A nanobody against a Chitinophaga carrier domain-containing protein

The target is a carrier domain-containing protein from Chitinophaga: MIDTQKFLQEFKEQYVDGEATGMTMDSEFKKFPSWDSLTAISLLAEIKYRYNVDIEEDELNGCSRVADVYHLIEKKIAHA

The starting nanobody, numbered sequentially along its chain: EVQLVESGGGLVQPGGSLRLSCAASGRTFDVWLMGWYRQAPGKGRELVAGILTKHGIAGYADSVKGRFTISRDNAKNTLYLQMNSLRPEDTAVYYCAFAKYIWVGGRRSRYFYWGQGTLVTVSS

Predicted complex (target, then binder):
Amino acid sequence: MIDTQKFLQEFKEQYVDGEATGMTMDSEFKKFPSWDSLTAISLLAEIKYRYNVDIEEDELNGCSRVADVYHLIEKKIAHA
Amino acid sequence: EVQLVESGGGLVQPGGSLRLSCAASGRTFDVWLMGWYRQAPGKGRELVAGILTKHGIAGYADSVKGRFTISRDNAKNTLYLQMNSLRPEDTAVYYCAFAKYIWVGGRRSRYFYWGQGTLVTVSS
């Protein structure tokens, strides 16, 4: 089980500071300022580094809330 | 200060290959992104490929995956983009970009250094 508070902090770190301060697990992460293709690639790289999980850009595009990404990671860990 | 000089652009037939080079000078040790962007006529600048220096992991836009390879030579402070199986849709000005974080008024912001760009034209 991934600690949700630690996961959320790691997620927020991919954004420019001050742009993701109010983010929660229920937030629509693509609607925050500084979401762009660079943020997406940085997030996927961090996930690979921390959880050893490969998420395709298509799969990330199918997520809307931070929690969706969390659950996608857990699913991939459980079926690795 | 970081200065970037691109080279390697040109005219190439569809299916052909080019290798772009970006020679970097200045202080690069705090750069977190070493990447290539491109801009087609009438379109915005888009990220093509980047190396995230924290982990050394490369990322690619979906449109170039499997065809383009980004790499770097730390000894020469040079970033490369190997472009294979080129298509007319790849026609653009390609920009080398290095990014660092800067601290402005208690906020972390992105600061980009750009080259002047090199034109790649893919045409019959």

All structures and binding effects here, however plausible, come from computation and not from measurement.

What does H55Y do in the binder's CDR2? Predicted affinity is lower. Histidine lies against the target's Y49, but with tyrosine the binder cannot be placed reliably, so contacts offer no explanation. The starting design remains the running best.

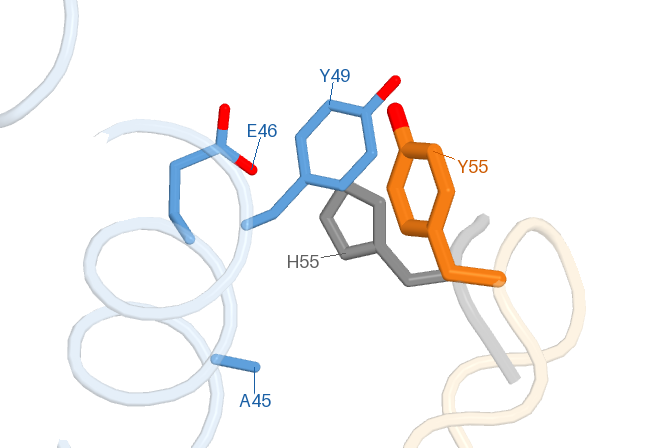
H55Y laid onto the earlier pose near the target's A45, E46 and Y49, with the old side chain gray, the new one orange and target residues blue. Each close-up shows one of several predicted models, with close polar atoms joined by dashes; the discussion ignores those that don't recur across predictions.

How about L33G in CDR1? This design comes out behind in the prediction. Leucine helps cover the target's L38, and with glycine the pose is uncertain. Removing the side chain probably leaves a gap in that hydrophobic cover.

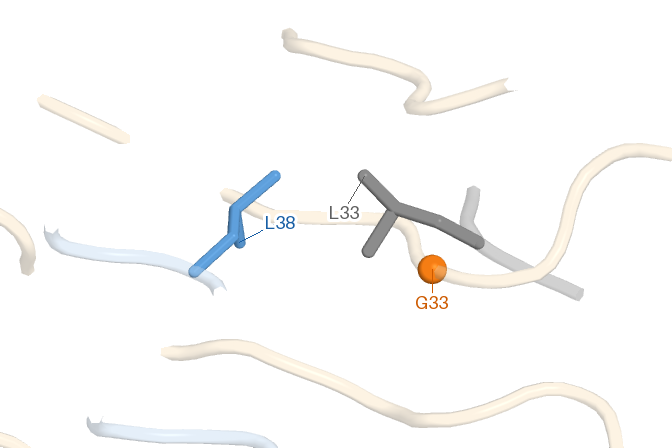
L33G beside the target's L38.

What follows from S109T and R110T in CDR3? The pair lowers predicted affinity and leaves no dependable pose. S109 has no lasting contact, whereas R110 touches the target's V16 and L38, forms a salt bridge with D36 and hydrogen-bonds to T39. Short, neutral threonine could hardly do all that, although neither swap is tested alone.

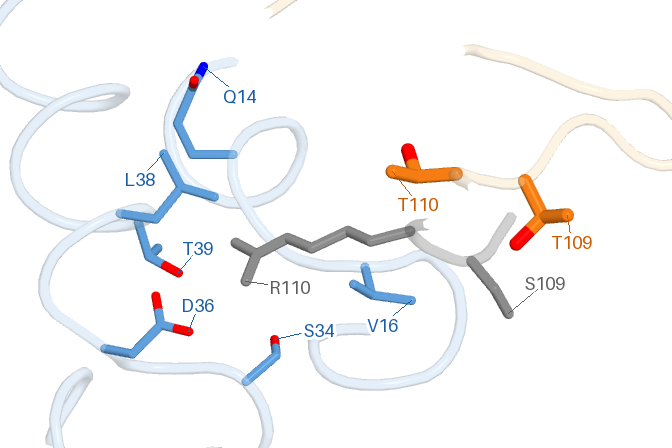
S109T and R110T laid onto the earlier pose near the target's V16, D36, L38 and T39.

Where does L33F in CDR1 with L52V in CDR2 lead? Predicted affinity is higher, and both swaps enter the running best. Position 33 still meets the target's L38 and position 52 its S42, while the framework's D62 gains a hydrogen bond to the target's E57 backbone. A broad aromatic ring may cover L38 better, but this design cannot separate the two swaps.

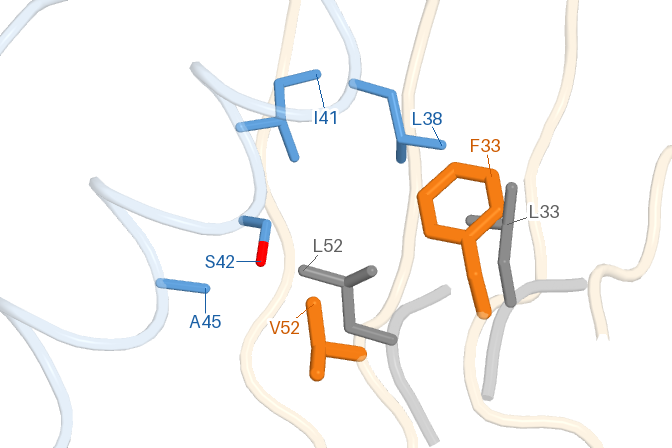
L33F and L52V with the target's L38, I41, S42 and A45.

What if V52H, K54R and H55L in CDR2 join R107H in CDR3? The prediction is about level, so the running best stays. H52 adds the target's A45 to its S42 contact, and H107 settles against D17 and G18, where arginine made little contact. However, R54 loses lysine's salt bridge to the target's E46, and L55 keeps A45 and Y49 but lacks histidine's hydrogen bond to E46. Gains and losses may cancel.

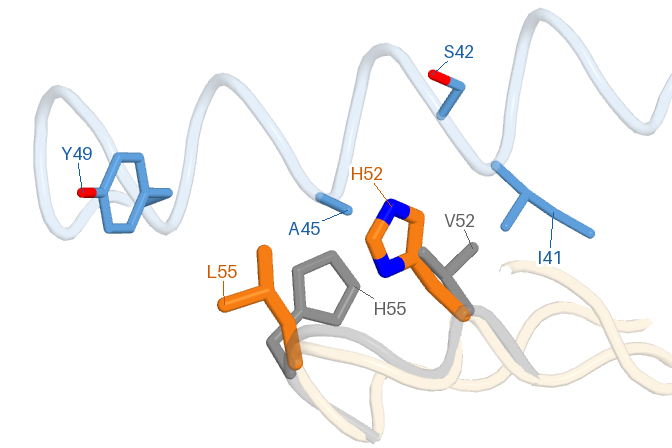
V52H and H55L near the target's I41, S42, A45 and Y49, with the old binder laid onto the new pose.

Does R108K, one positive residue for another in CDR3, matter? It comes out far ahead in the prediction and joins the running best. Arginine rests against the target's D17. Lysine hydrogen-bonds to the backbone of E13, touches V16 and pairs backbone to backbone with D17. The binder's R107 now leans on D17 and its S109 hydrogen-bonds to it, although D62 loses its bond to the target's E57. The slimmer side chain seems to let CDR3 sit more closely along this target loop.

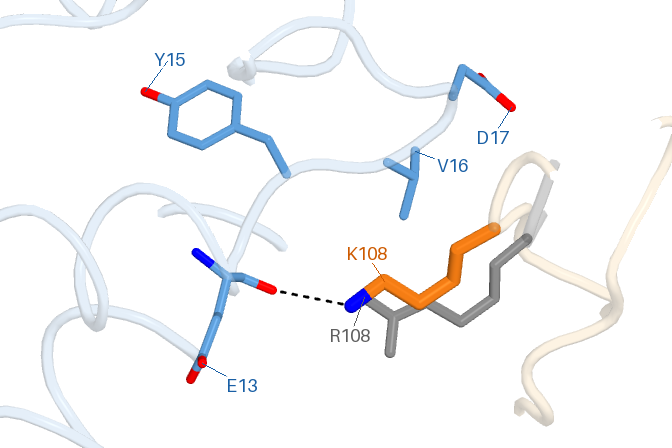
R108K with the target's E13, Y15, V16 and D17.

What happens with H55N in CDR2? Predicted affinity is much lower. Histidine lies against the target's A45 and Y49, while asparagine makes only a hydrogen bond to the A45 backbone. Nearby contacts shift, with the binder's L47 leaving L38 and its V52 leaving S42. A small polar group seems a poor substitute for a ring on this stretch of helix.

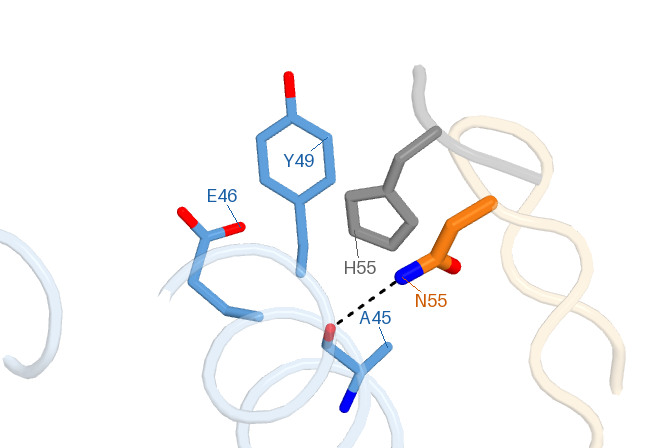
H55N with the target's A45, E46 and Y49.

How do F33L, Y101H, K108L and R110Q fare together? They fall far behind in the prediction, and the pose becomes uncertain. All four replaced residues touch the target's V16 or L38, and the design also removes the charged groups with which K108 and R110 can reach E13 and D36. No single swap can take the blame.

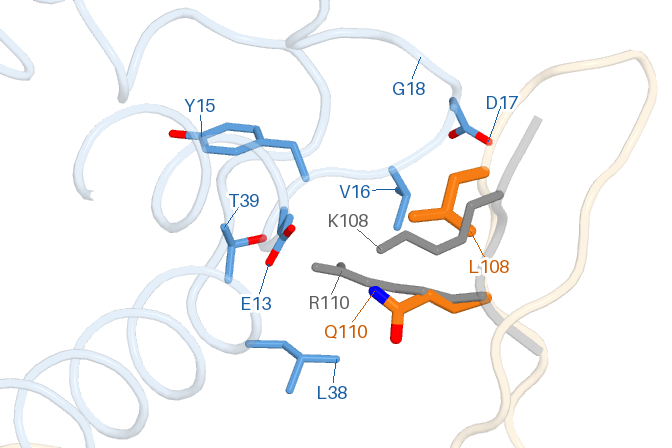
K108L and R110Q laid onto the earlier pose near the target's E13, V16, D17, L38 and T39.

What is the effect of S109A in CDR3? Predicted affinity ends up far lower. Serine hydrogen-bonds to the target's D17, whereas alanine only grazes V16. The binder's K108 also loses its bond to the E13 backbone, and R107 no longer rests on D17. One hydroxyl appears to help hold the neighboring residues in place.

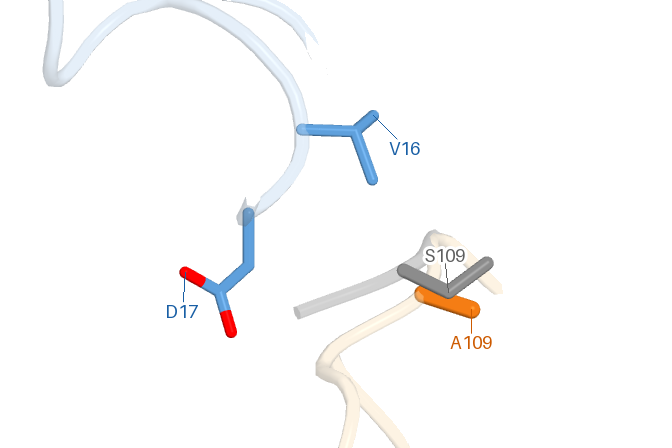
S109A with the target's V16 and D17.

And H55Y paired with S109H? The prediction puts this design well behind. Y55 keeps histidine's contact with the target's Y49 and adds packing and a hydrogen bond at E46, but the binder's K54 loses its salt bridge to E46 and V52 leaves S42. H109 touches the target's D17 without serine's hydrogen bond. Either site could contribute.

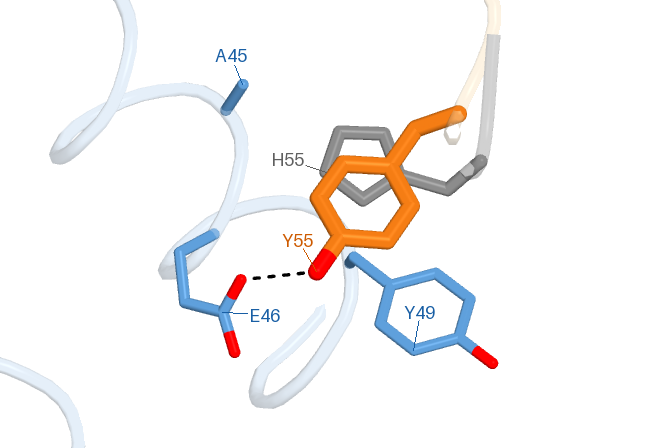
H55Y with the target's A45, E46 and Y49.

What does F33L do by itself? It gives much lower predicted affinity. Both side chains touch the target's L38, and the only contact lost is between the binder's V52 and the target's S42. Contacts say little about so large an effect, but the isolated swap suggests that phenylalanine fills this space better.

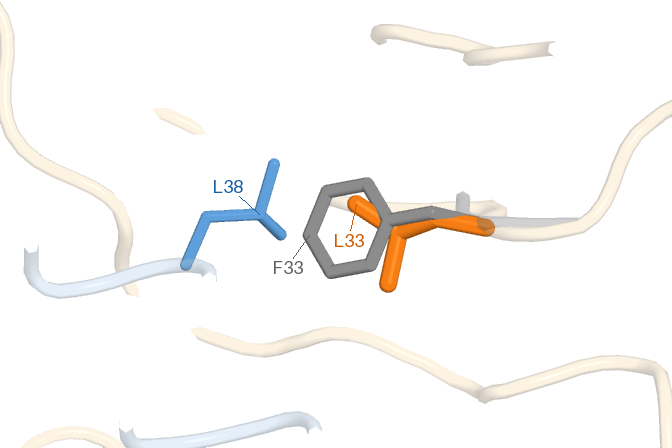
F33L beside the target's L38.

What about F112L in CDR3? The design comes out behind in the prediction. Phenylalanine presses against the target's L38, which leucine scarcely reaches. The binder's R107 also loses its hold on D17, and K108 its bond to E13, so the ring may both cover L38 and brace CDR3.

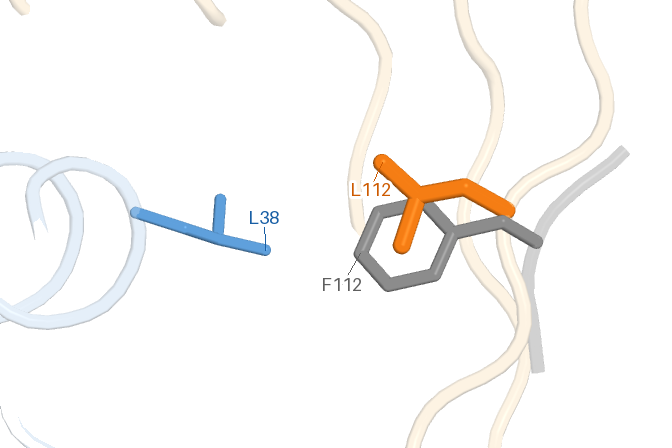
F112L beside the target's L38.

How does R107I in CDR3 compare? Predicted affinity is essentially unchanged, and the running best keeps arginine. Isoleucine still rests against the target's D17 but gives up the hydrogen bond to its backbone. Neither that bond nor the positive charge seems to count for much.

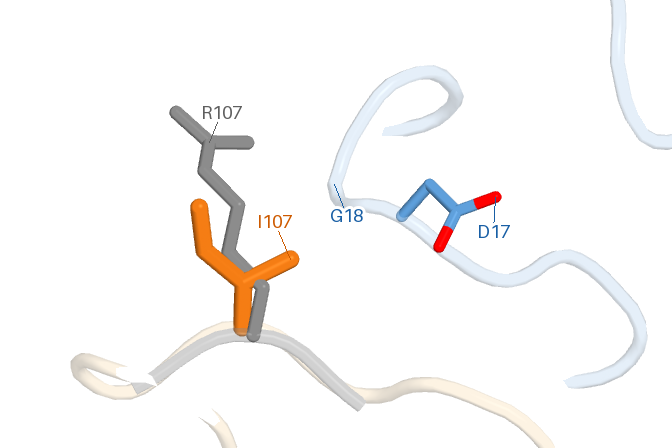
R107I with the target's D17 and G18.

What comes of H55Y and G56D in CDR2 with Y101L and S109Y in CDR3? Together they give lower predicted affinity. Y55 adds the target's E46 to its contacts as K54 loses its salt bridge there, and position 56 has no lasting contact either way. L101 gives up tyrosine's contact with the target's V16, and Y109 touches D17 without a hydrogen bond. Those CDR3 losses are plausible costs, though not isolated.

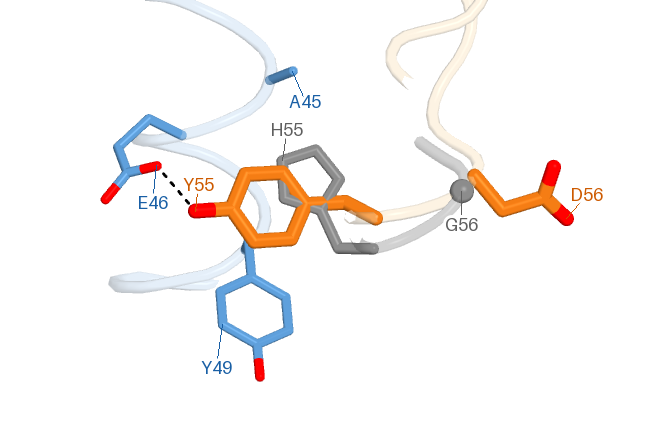
H55Y and G56D near the target's A45, E46 and Y49.

Where do V52I, W103T, R107G and K108R leave the binder? It comes out behind in the prediction. I52 touches the target's S42 but loses A45, position 103 has no regular contact before or after, and G107 hardly meets D17. R108 forms a salt bridge with D17, yet lysine's backbone bonds to the target's E13 and D17 disappear, as does S109's bond. This fits the earlier preference for lysine and shows that a new salt bridge need not improve a design.

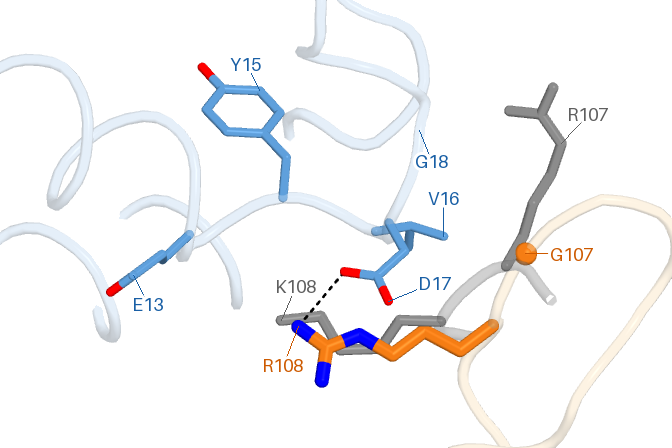
R107G and K108R with the target's E13, Y15, V16, D17 and G18.

How does H55Y behave alone in the current running best? Predicted affinity is far lower. Tyrosine keeps the target's A45 and Y49, and touches and hydrogen-bonds to E46. But the binder's K54 loses its salt bridge to E46, V52 leaves S42 and L47 leaves L38. With these neighbors, the larger ring may make its own contacts at their expense.

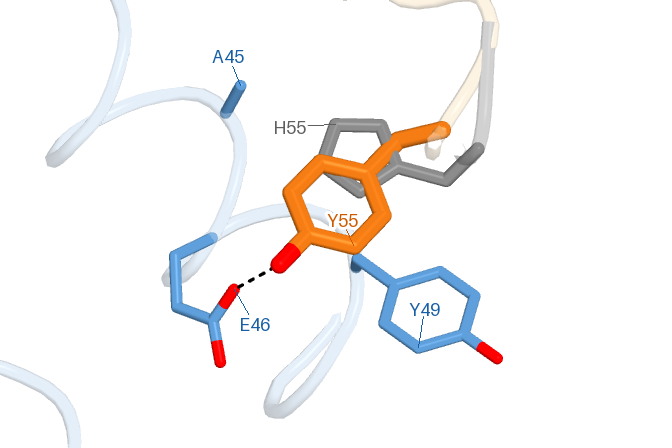
H55Y with the target's A45, E46 and Y49.

What do G59R in CDR2 and R107K, R110Y and F112H in CDR3 bring? The design lands far behind in the prediction, without a trustworthy pose. It adds bulk where glycine skims the target's I41, alters the residue resting on D17, removes R110's charge beside D36 and puts a more polar ring by L38. The separate effects are unknown.

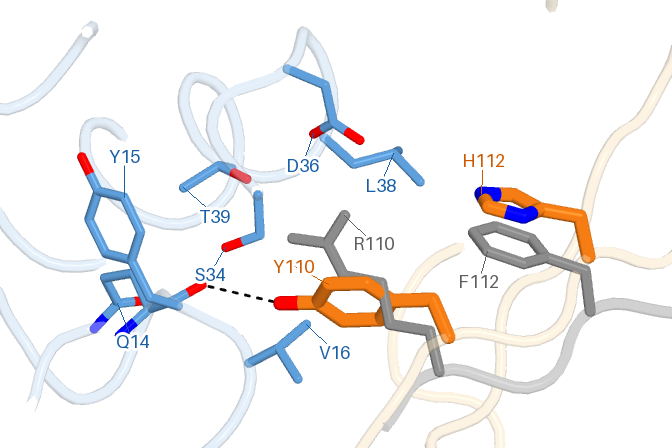
R110Y and F112H laid onto the earlier pose near the target's V16, D36, L38 and T39.

What about H55M with S109Y? Much lower predicted affinity results. Methionine keeps the target's Y49 but loses A45, and Y109 has no lasting contact where serine bonds to D17. The binder's L47 also leaves L38. Weaker contact in both loops may explain the result.

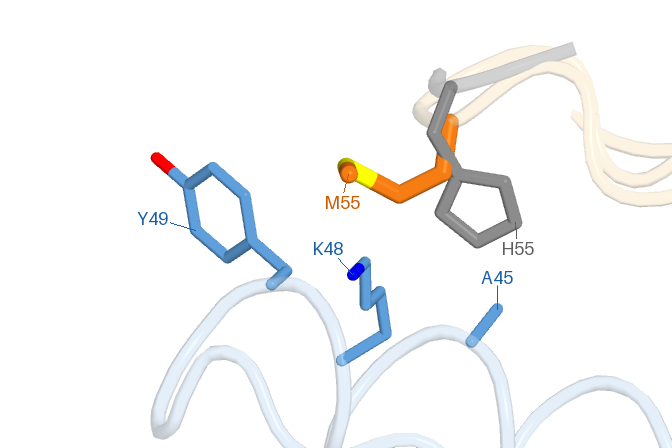
H55M near the target's A45, K48 and Y49, with the old binder laid onto the new pose.

What happens when M34K in CDR1 accompanies V52I, H55Y and G56D in CDR2? Predicted affinity is higher, and all four swaps enter the running best. I52 adds the target's I41 to valine's contacts with S42 and A45. Y55 keeps A45 and Y49, and touches and hydrogen-bonds to E46. The binder's K54 loses its salt bridge to E46, but also its unfavorable closeness to the target's positive R50. K34 and D56, like their predecessors, have no lasting target contact. Isoleucine may preserve the helix contact that valine loses beside tyrosine, but no swap can be credited alone.

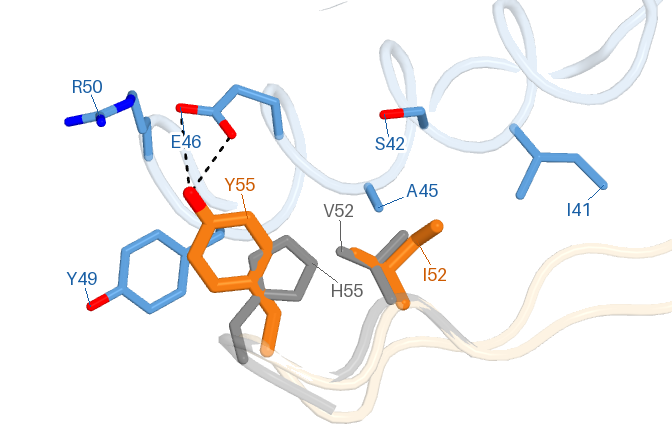
V52I and H55Y with the target's I41, S42, A45, E46, Y49 and R50.

This design is the best overall, with a confidently modelled interface and far higher predicted affinity than the start. It carries L33F, M34K, L52I, H55Y, G56D and R108K: EVQLVESGGGLVQPGGSLRLSCAASGRTFDVWFKGWYRQAPGKGRELVAGIITKYDIAGYADSVKGRFTISRDNAKNTLYLQMNSLRPEDTAVYYCAFAKYIWVGGRKSRYFYWGQGTLVTVSS

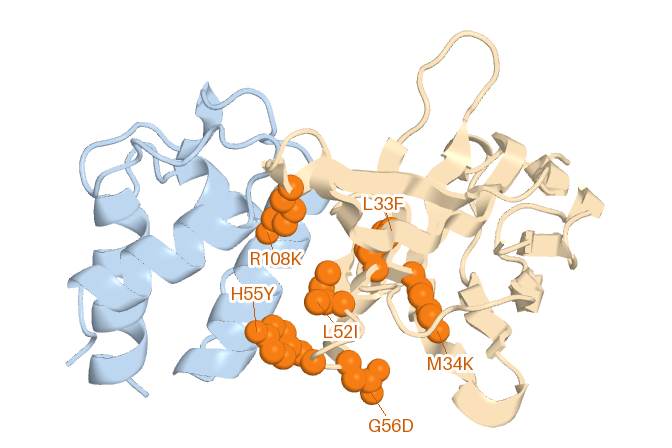
The final complex, with the target pale blue, the binder pale orange and side chains that differ from the start as orange spheres.

So what does this target want? The predictions favor hydrophobic cover for its L38 from the binder's W32, F33, L47 and F112, with phenylalanine preferred to leucine at 33 and 112. Along the target's E13 to D17, they favor lysine at binder position 108 and serine's small hydroxyl at 109, while 107 accepts arginine or isoleucine. R110, spanning the target's V16, D36, L38 and T39, looks worth keeping, although it is only ever replaced alongside other swaps.

On the target helix from I41 to Y49, the predictions favor branched hydrophobic residues at binder position 52, alongside I57, and a ring at 55. That ring is histidine, or tyrosine when accompanied by K34, I52 and D56. They disfavor shrinking the side chains around L38, removing the hydroxyl at 109, placing asparagine at 55, and adding a hydrogen bond or salt bridge at the cost of the surrounding contacts.